# A minibinder against a DUF3168 domain-containing protein

## The starting interface

The starting design was a 70-residue minibinder set against a helix and a neighboring strand of a DUF3168 domain-containing protein from Alphaproteobacteria. All structures and binding effects described here were predicted by a model, and none was measured experimentally.

Target sequence: MTSASVALRAAVHAALRSDSGLAAVLGGSHVYDEPPRNVAFPYVTLGEARLSDLSGDGGTTQEHQLTLHAWSRQGGHREAHTIAGALLQALDDAPLPLGGHRLVNFRFSVADIRRERDGRTYHALVRFRAVTEPSA

Starting binder sequence: SPGDRPYVVVELPDGEVFVVPTPSPDPEDVERALEEEDLAEREGSPVIRLKSSKPPGSIFEEVLEILEEN

A model of the two together, with the target as the first chain:
Amino acid sequence: MTSASVALRAAVHAALRSDSGLAAVLGGSHVYDEPPRNVAFPYVTLGEARLSDLSGDGGTTQEHQLTLHAWSRQGGHREAHTIAGALLQALDDAPLPLGGHRLVNFRFSVADIRRERDGRTYHALVRFRAVTEPSA
Amino acid sequence: SPGDRPYVVVELPDGEVFVVPTPSPDPEDVERALEEEDLAEREGSPVIRLKSSKPPGSIFEEVLEILEEN
């Protein structure tokens, strides 16, 4: 039986890789759990996931925070913001199938978009919050 | 220019979306910045409430418009 966090991460990865809007902005299915060494820009990586137990729900209800990272070198803030928007369009309130778990909600939480110290790379941190319960 | 200031884009549980001038996406820092906005007068405030959260993909186009205008 797959854990809720493993199921959620796999579902998010699959949804992003199959999303035509995101693929158009990235120029392909450039979504990675671990990027290759010579990855082409722009791309998205699945970052940190954090899990906590929501007490008082009468079961194993869990809250997840999933951070996604987008990386851009198109010269300016626009591409990173466009990718962040595509991530929200693909995932916000999405009914992701989790197999063995019920996704109660999946919502955008916060984004932090900045130019990196190398002066060329723009980084978008985009975080989502999910709540899962065991399937009945 | 506004494009050089650190900020985050945050969606609250009620669906309101804000551009918040803070160097950190941590909830405590975001909440502090939002509380300081409530105490200060809105005029000239660096915290910006977005007009629409729908469709979700348009949030960041609105952010770009705000940054380019300011």
């Amino acid at each position: 039986m797959t854990s809720a966090s493993v199921a959620l991460r796999a579902a998010v990865h699959a949804a992003l890789r199959s999303d035509s809007g995101l693929a158009a902005v990235l120029g392909g299915s450039h979504v990675y759990d671990e990027p290759p060494r010579n990855v082409a820009f722009p791309y998205v990586t699945l970052g940190e996931a954090r899990l906590s137990d929501l007490s008082g729900d009468g079961g194993t209800t869990q809250e997840h925070q999933l951070t996604l990272h987008a990386w851009s070198r198109q010269g300016g803030h626009r591409e990173a913001h466009t990718i962040a928007g595509a991530l929200l369009q693909a995932l916000d309130d999405a009914p992701l199938p989790l197999g063995g778990h019920r996704l109660v909600n999946f919502r955008f939480s916060v984004a932090d978009i900045r130019r990196e110290r190398d002066g060329r790379t723009y980084h978008a941190l985009v975080r989502f919050r999910a709540v899962t319960e065991p399937s009945a | 220019s506004p494009g050089d200031r650190p900020y985050v884009v945050v969606e609250l549980p009620d669906g309101e979306v804000f551009v918040v001038p803070t160097p950190s996406p941590d909830p405590e820092d975001v909440e502090r910045a939002l509380e300081e906005e409530d105490l200060a007068e809105r005029e000239g405030s660096p915290v910006i409430r977005l007009k629409s959260s729908k469709p979700p993909g348009s949030i960041f186009e609105e952010v770009l418009e705000i940054l380019e205008e300011n």

Binder strand 1 paired with the target strand through backbone hydrogen bonds from V9 to target A111 and from E11 to target S109, while binder Y7 hydrogen-bonded to target H81. On binder helix 2, F60 sat among target H81, A84, G85, L88, A111 and I113. Farther along that helix, V63, L64 and E68 met the patch formed by target R78 and H81.

Each candidate was made from the best design so far, called the incumbent, and compared with it.

## Strand 2 and the helical glutamates

The first candidate carried E16S, at a position in binder strand 2 with no lasting target contact. It was disfavored by the calculation. The serine made no stable contact either, so the interface offered no explanation.

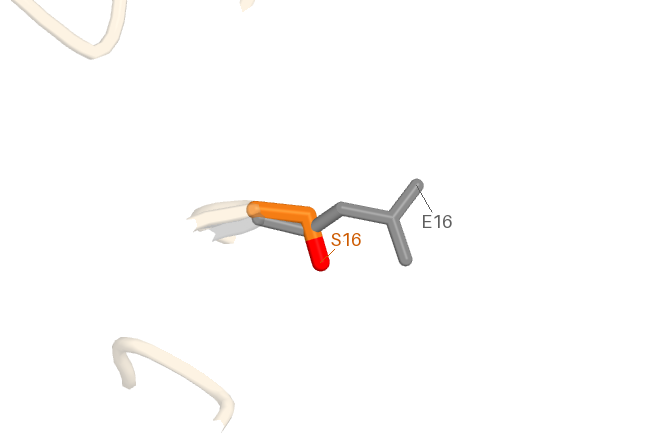
E16S, with the old side chain in gray and the new in orange; target residues, blue in these close-ups, are too distant to appear here. Each close-up shows one of several predicted models, with close polar atoms joined by dashes; the description keeps to bonds found in a majority of the models.

E37Q/E65R changed a glutamate in each of binder helices 1 and 2, neither in regular contact with the target. Predicted affinity was much lower, and the model could not place the binder with confidence. The shift toward positive charge may have disturbed the binder itself, but no reliable contacts were available to support this.

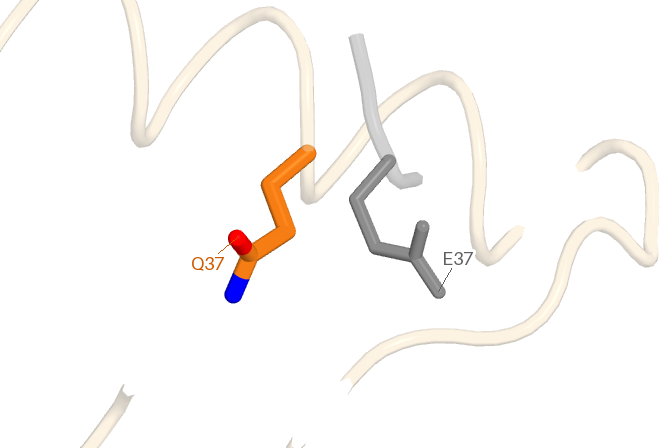
The E37Q site, with no target residue near enough to draw.

E61Q/E68Q neutralized two glutamates on helix 2, where E61 had grazed target R78 and T82 and E68 had formed a salt bridge with R78. The pair was predicted to weaken binding. Neither glutamine held on to the target, although binder F60 gained contact with target F108. Loss of charge attraction to R78 was a plausible cause, but the mutations were not separated.

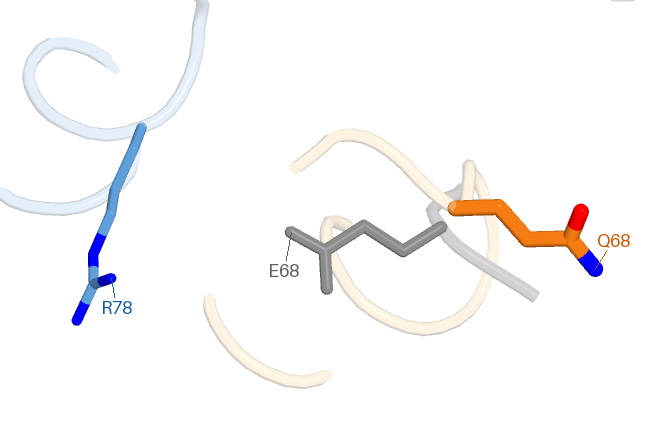
E68Q beside target R78.

E37Q was next made alone, at the helix 1 position that lacked a persistent target contact. This candidate was less likely to bind, by the model. Q37 also stayed clear of the target, and a new contact between binder F60 and target F108 did not explain the decline. The larger loss with E37Q/E65R suggested that E65R had added a cost in that pair.

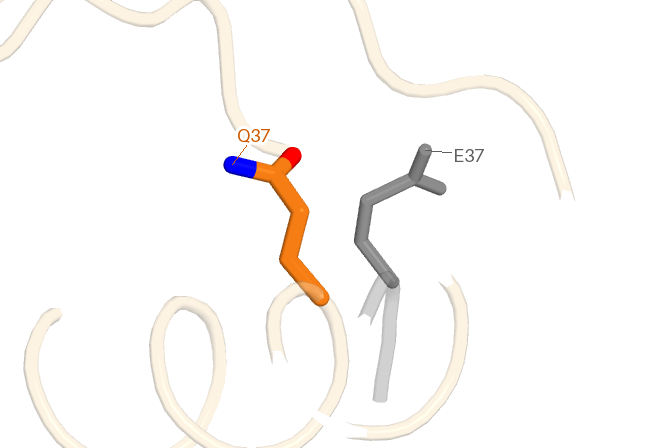
E37Q as a single mutation, with no target residue within drawing range.

## Strand 1 and the loop after strand 2

In E11L/P25D, the outgoing E11 had paired with the backbone of target S109, rested against F108 and lain near the like-charged D92. Binder P25 had leaned on target V110 and D112. The calculation strongly favored this candidate, which became the incumbent, and both mutations were carried forward.

Neither new residue kept a stable target contact, and the binder shifted. Its strand 2 now paired with the target, with V17 hydrogen-bonding to the backbone of target I113 and E16 lying against target R114. Binder Y7 moved from target H81 to F108, and binder V8 left target V110 and D112. Relief of repulsion near D92, or an aspartate being unwelcome beside D112, might have encouraged the rearrangement, but neither mutation could be credited alone.

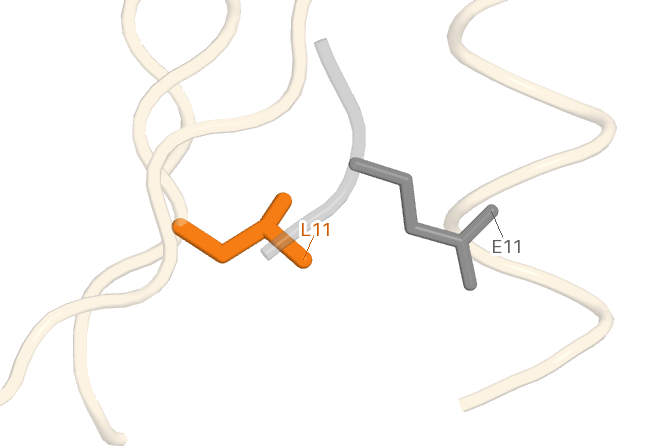
E11L, with the old binder superimposed on the new pose and no target residue close enough to show.

## Helix 2 and the surrounding contacts

E37L/F60Y altered binder E37, which now touched target V110, and F60, still enclosed by target H81, A84, G85, L88, A111 and I113. Binding was predicted to weaken greatly. L37 lost V110 and Y60 lost A111, although new contacts appeared elsewhere, including a salt bridge from binder R32 to target D112. A hydroxyl may have been costly in this largely nonpolar pocket, but E37L could also have contributed.

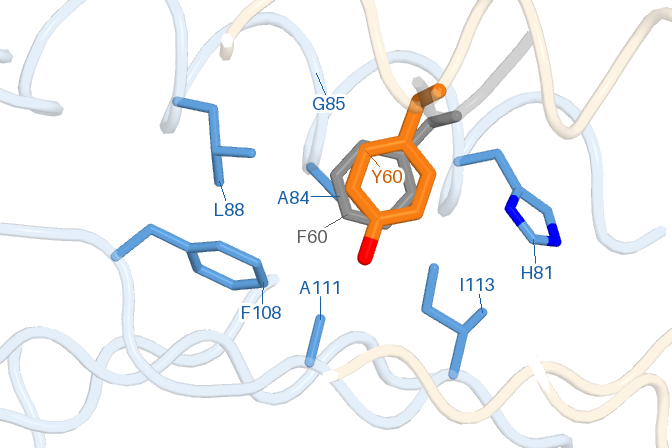
F60Y among target H81, A84, G85, L88, F108, A111 and I113.

G57Q/F60Y combined the same pocket mutation with replacement of a loop glycine that had skimmed target G85, L88 and Q89. Predicted affinity was lower than the incumbent's. Q57 only brushed Q89, while Y60 lay against target R78, H81 and T82 and hydrogen-bonded to R78 and T82. This move toward polar partners was consistent with tyrosine suiting the pocket poorly, though its effect was not isolated.

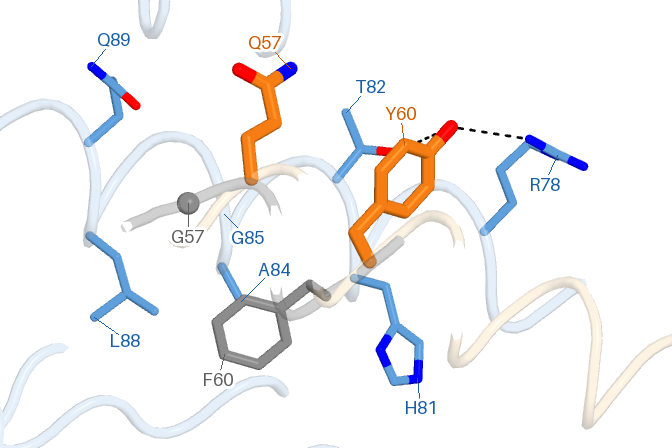
G57Q/F60Y with target R78, H81, T82, A84, G85, L88 and Q89.

The next candidate was E16S/L67F. Binder E16 had rested on target R114 near the like-charged D112, and L67 had made slight contact with target H81. The calculation strongly disfavored the pair. S16 retained R114, and F67 reached target H77. These contacts did not account for the loss, particularly as an apparent charge repulsion had been removed.

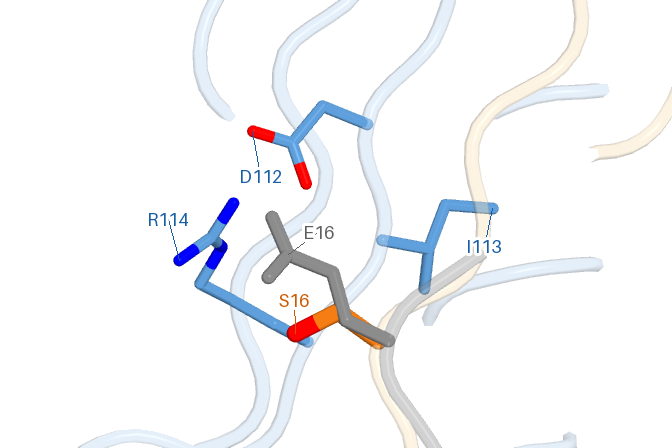
E16S alongside target D112, I113 and R114.

P56L/L64I replaced a loop proline that touched target D92 and a helix 2 leucine that lay against target R78 and H81. By the model, the candidate was less likely to bind. I64 kept the same partners and binder L67 settled against H81, while L56 met target F108 and binder Y7 lost it. Competition for F108, a looser loop or the lower helix propensity of isoleucine could each have played a part.

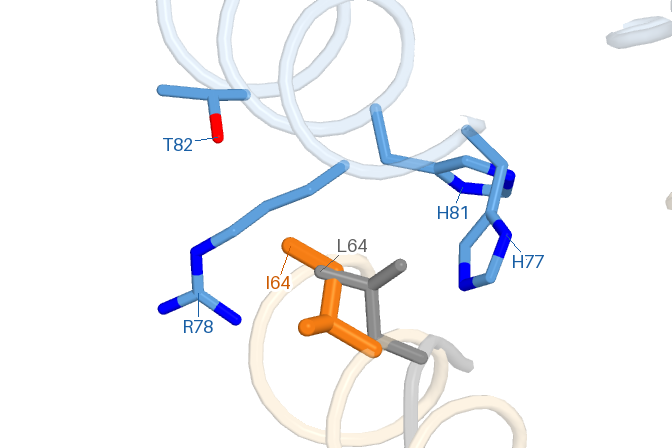
L64I near target H77, R78, H81 and T82.

L64F changed only that leucine, with its contacts to target R78 and H81. It was predicted to strengthen binding and was carried forward in the new incumbent. F64 kept both partners and extended to target H77. Binder F60 gained contact with target F108 and a backbone hydrogen bond to H81, while binder E68 lost its salt bridge to R78. The broader aromatic side chain probably covered the target helix well enough to outweigh that loss.

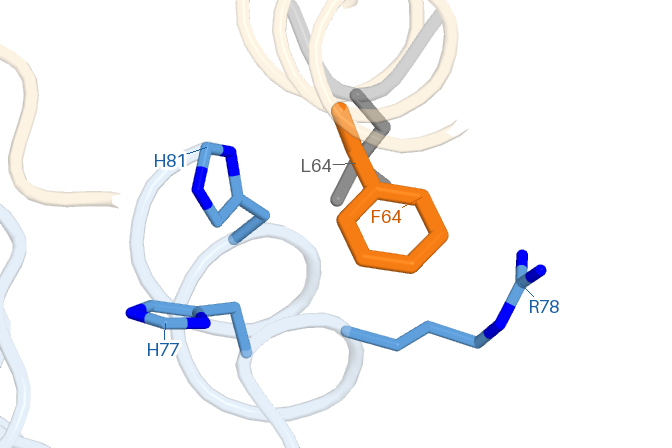
L64F against target H77, R78 and H81.

## Strand 2 and helix 1 along the target strand

F18L removed a strand 2 ring that had lain against target D112. Predicted affinity fell sharply. L18 had no lasting target contact, and the binder shifted, losing the salt bridge from its R5 to target D92 and the contact between its Y7 and target F108. Features of the starting arrangement returned, with binder V9 paired to target A111 and Y7 bonded to target H81. The ring therefore appeared to help hold strand 2 against the target.

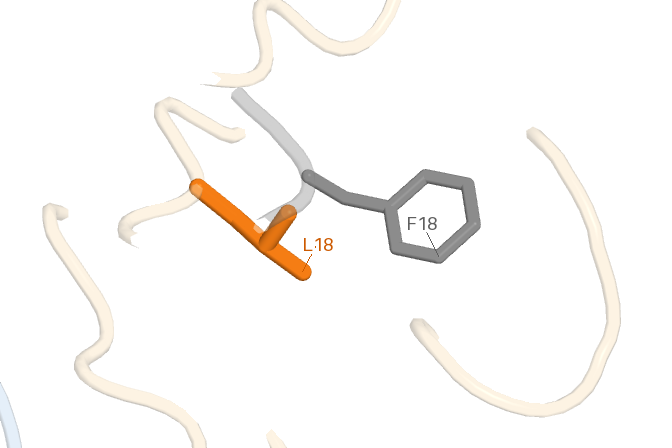
F18L, with the old binder overlaid on the new pose and no target residue near enough to include.

In E16S/E37Y, the original glutamates had contacted target R114 and V110, respectively. The candidate was disfavored by the calculation. Both contacts survived, Y37 added a hydrogen bond to the backbone of target S109, and binder L67 reached target H77. The contacts left the decline unexplained, although every candidate that altered either glutamate had fared worse.

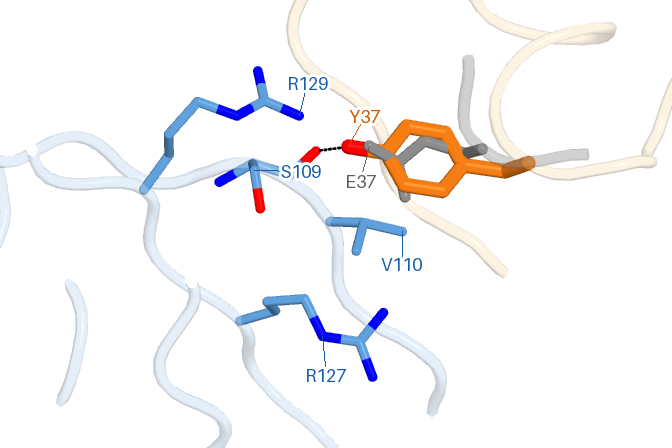
E37Y with target S109, V110, R127 and R129.

## Positions facing the target helix

F60Y/F64D changed both phenylalanines of helix 2. F60 had filled the pocket between the target's helix and strand, and F64 had covered target H77, R78 and H81. This candidate was far less likely to bind, by the model. Y60 retained only H81, A84 and I113, and D64 exchanged the ring's packing for a salt bridge with R78. Binder V17 and V20 also lost their packing against target I113 and V110. The charge pair apparently could not make up for the reduced nonpolar contact.

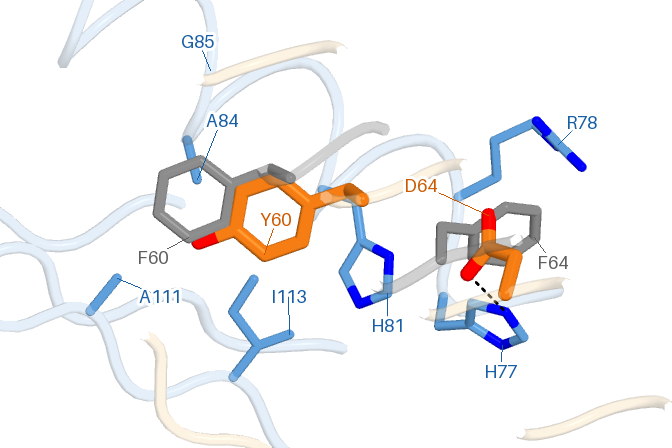
F60Y/F64D amid target H77, R78, H81, A84, G85, A111 and I113.

G15S/F64Y involved two neighbors of target H77: binder G15 had formed a backbone hydrogen bond to it, and F64 had touched it along with R78 and H81. Predicted affinity was essentially unchanged, and the incumbent was retained. S15 lay against H77 and Y64 kept the ring's partners, while binder V20 lost target V110. Preserved aromatic contact may have accounted for the similar result.

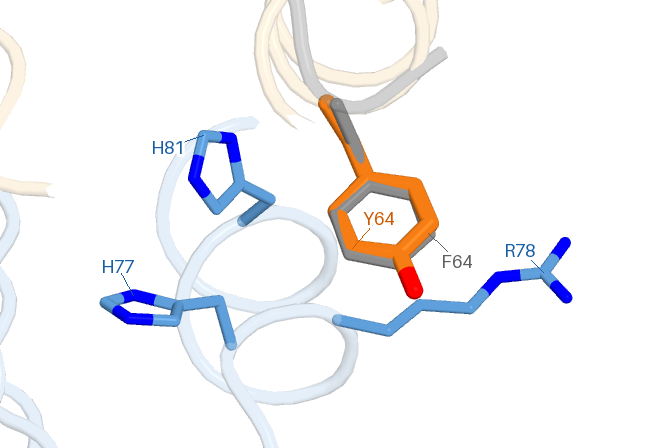
F64Y in the G15S/F64Y candidate, with target H77, R78 and H81.

F64Y alone added a hydroxyl to the ring facing target H77, R78 and H81, leaving binder G15 in place. It was strongly disfavored by the calculation, and no reliable bound arrangement emerged. The contrast suggested that G15S had compensated for the tyrosine, but the mechanism remained uncertain without a dependable structure.

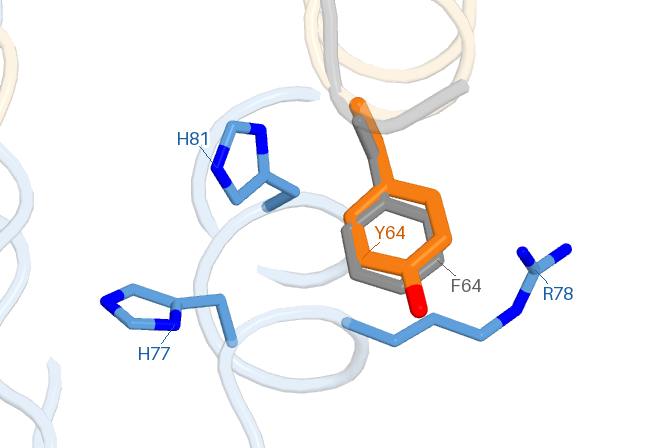
F64Y as a single mutation, with target H77, R78 and H81.

F64E replaced the ring on the same patch with a carboxylate. It was predicted to weaken binding substantially. E64 stayed against target R78 and H81, forming a salt bridge with the first and a hydrogen bond with the second, and binder E68 regained its bridge to R78. However, contact with H77 disappeared, as did the packing of binder Y7, V17 and V20 along the target strand. Charge pairing seemed a poor substitute for the fit of phenylalanine.

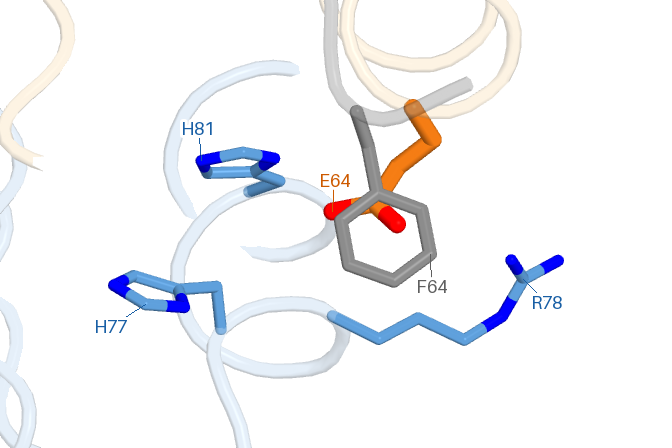
F64E next to target H77, R78 and H81.

## Strand 2 and the loop before helix 2

F18I/P56I replaced the ring beside target D112 and the proline that now rested on target L88 and Q89. Predicted affinity was much lower. I18 made no stable contact, while I56 touched target L88 and D92. The binder shifted back to strand 1 pairing, with V9 and L11 bonded to target A111 and S109, and its R5 and Y7 lost target D92 and F108. The resemblance to F18L pointed to loss of the ring, although a contribution from P56I could not be excluded.

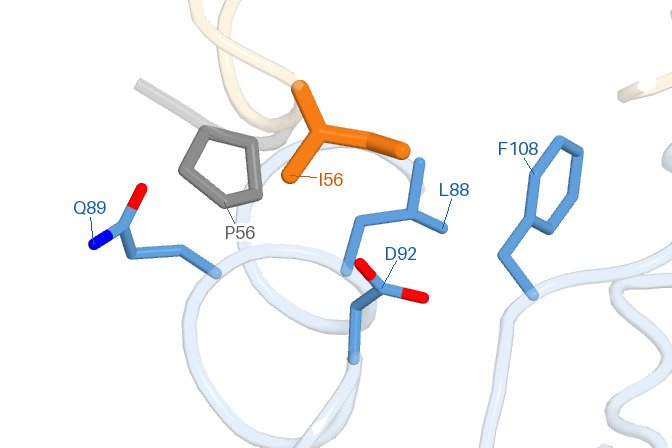
P56I with target L88, Q89, D92 and F108.

## The resulting interface

The best design overall was E11L/P25D/L64F. Its predicted affinity was far higher than that of the starting design, and its interface was modelled with confidence.

Final binder sequence: SPGDRPYVVVLLPDGEVFVVPTPSDDPEDVERALEEEDLAEREGSPVIRLKSSKPPGSIFEEVFEILEEN

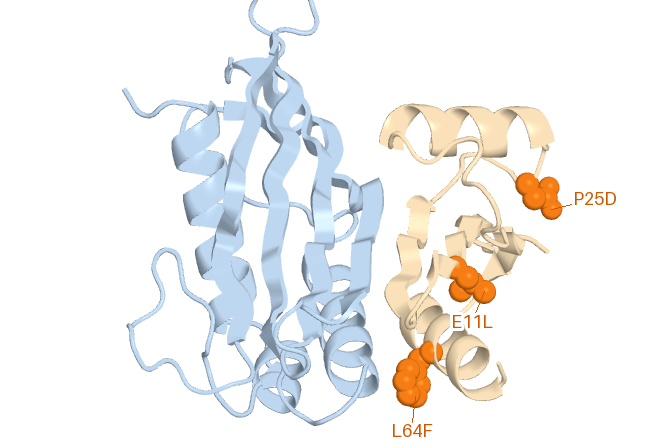
The whole final complex, with the target in pale blue, the binder in pale orange and the side chains changed by E11L/P25D/L64F as orange spheres.

Along the target strand, the predictions favored pairing through binder strand 2, with V17 and V19 hydrogen-bonded to the backbone of target I113 and A111. Binder Y7, V19 and P21 covered target F108, V20 and E37 met target V110, and R5 supplied a positive charge opposite target D92. This arrangement arose with L11 and D25, neither in steady contact with the target. It appeared to need phenylalanine at position 18, since candidates with leucine or isoleucine there reverted to strand 1 pairing.

Against the target helix, the predictions favored nonpolar aromatic rings: binder F60 in the pocket around target A84, L88 and I113, and F64 across target H77, R78 and H81. Acidic residues at position 64 were disfavored despite forming salt bridges, and tyrosine there was tolerated only alongside G15S. Every candidate with tyrosine at 60 or a replacement for P56 was disfavored, though neither change was tested alone. The calculations also favored keeping binder E16 and E37, for reasons the contacts did not reveal. Overall, they argued against trading the binder's phenylalanines for smaller or more polar side chains, even where new hydrogen bonds or salt bridges formed.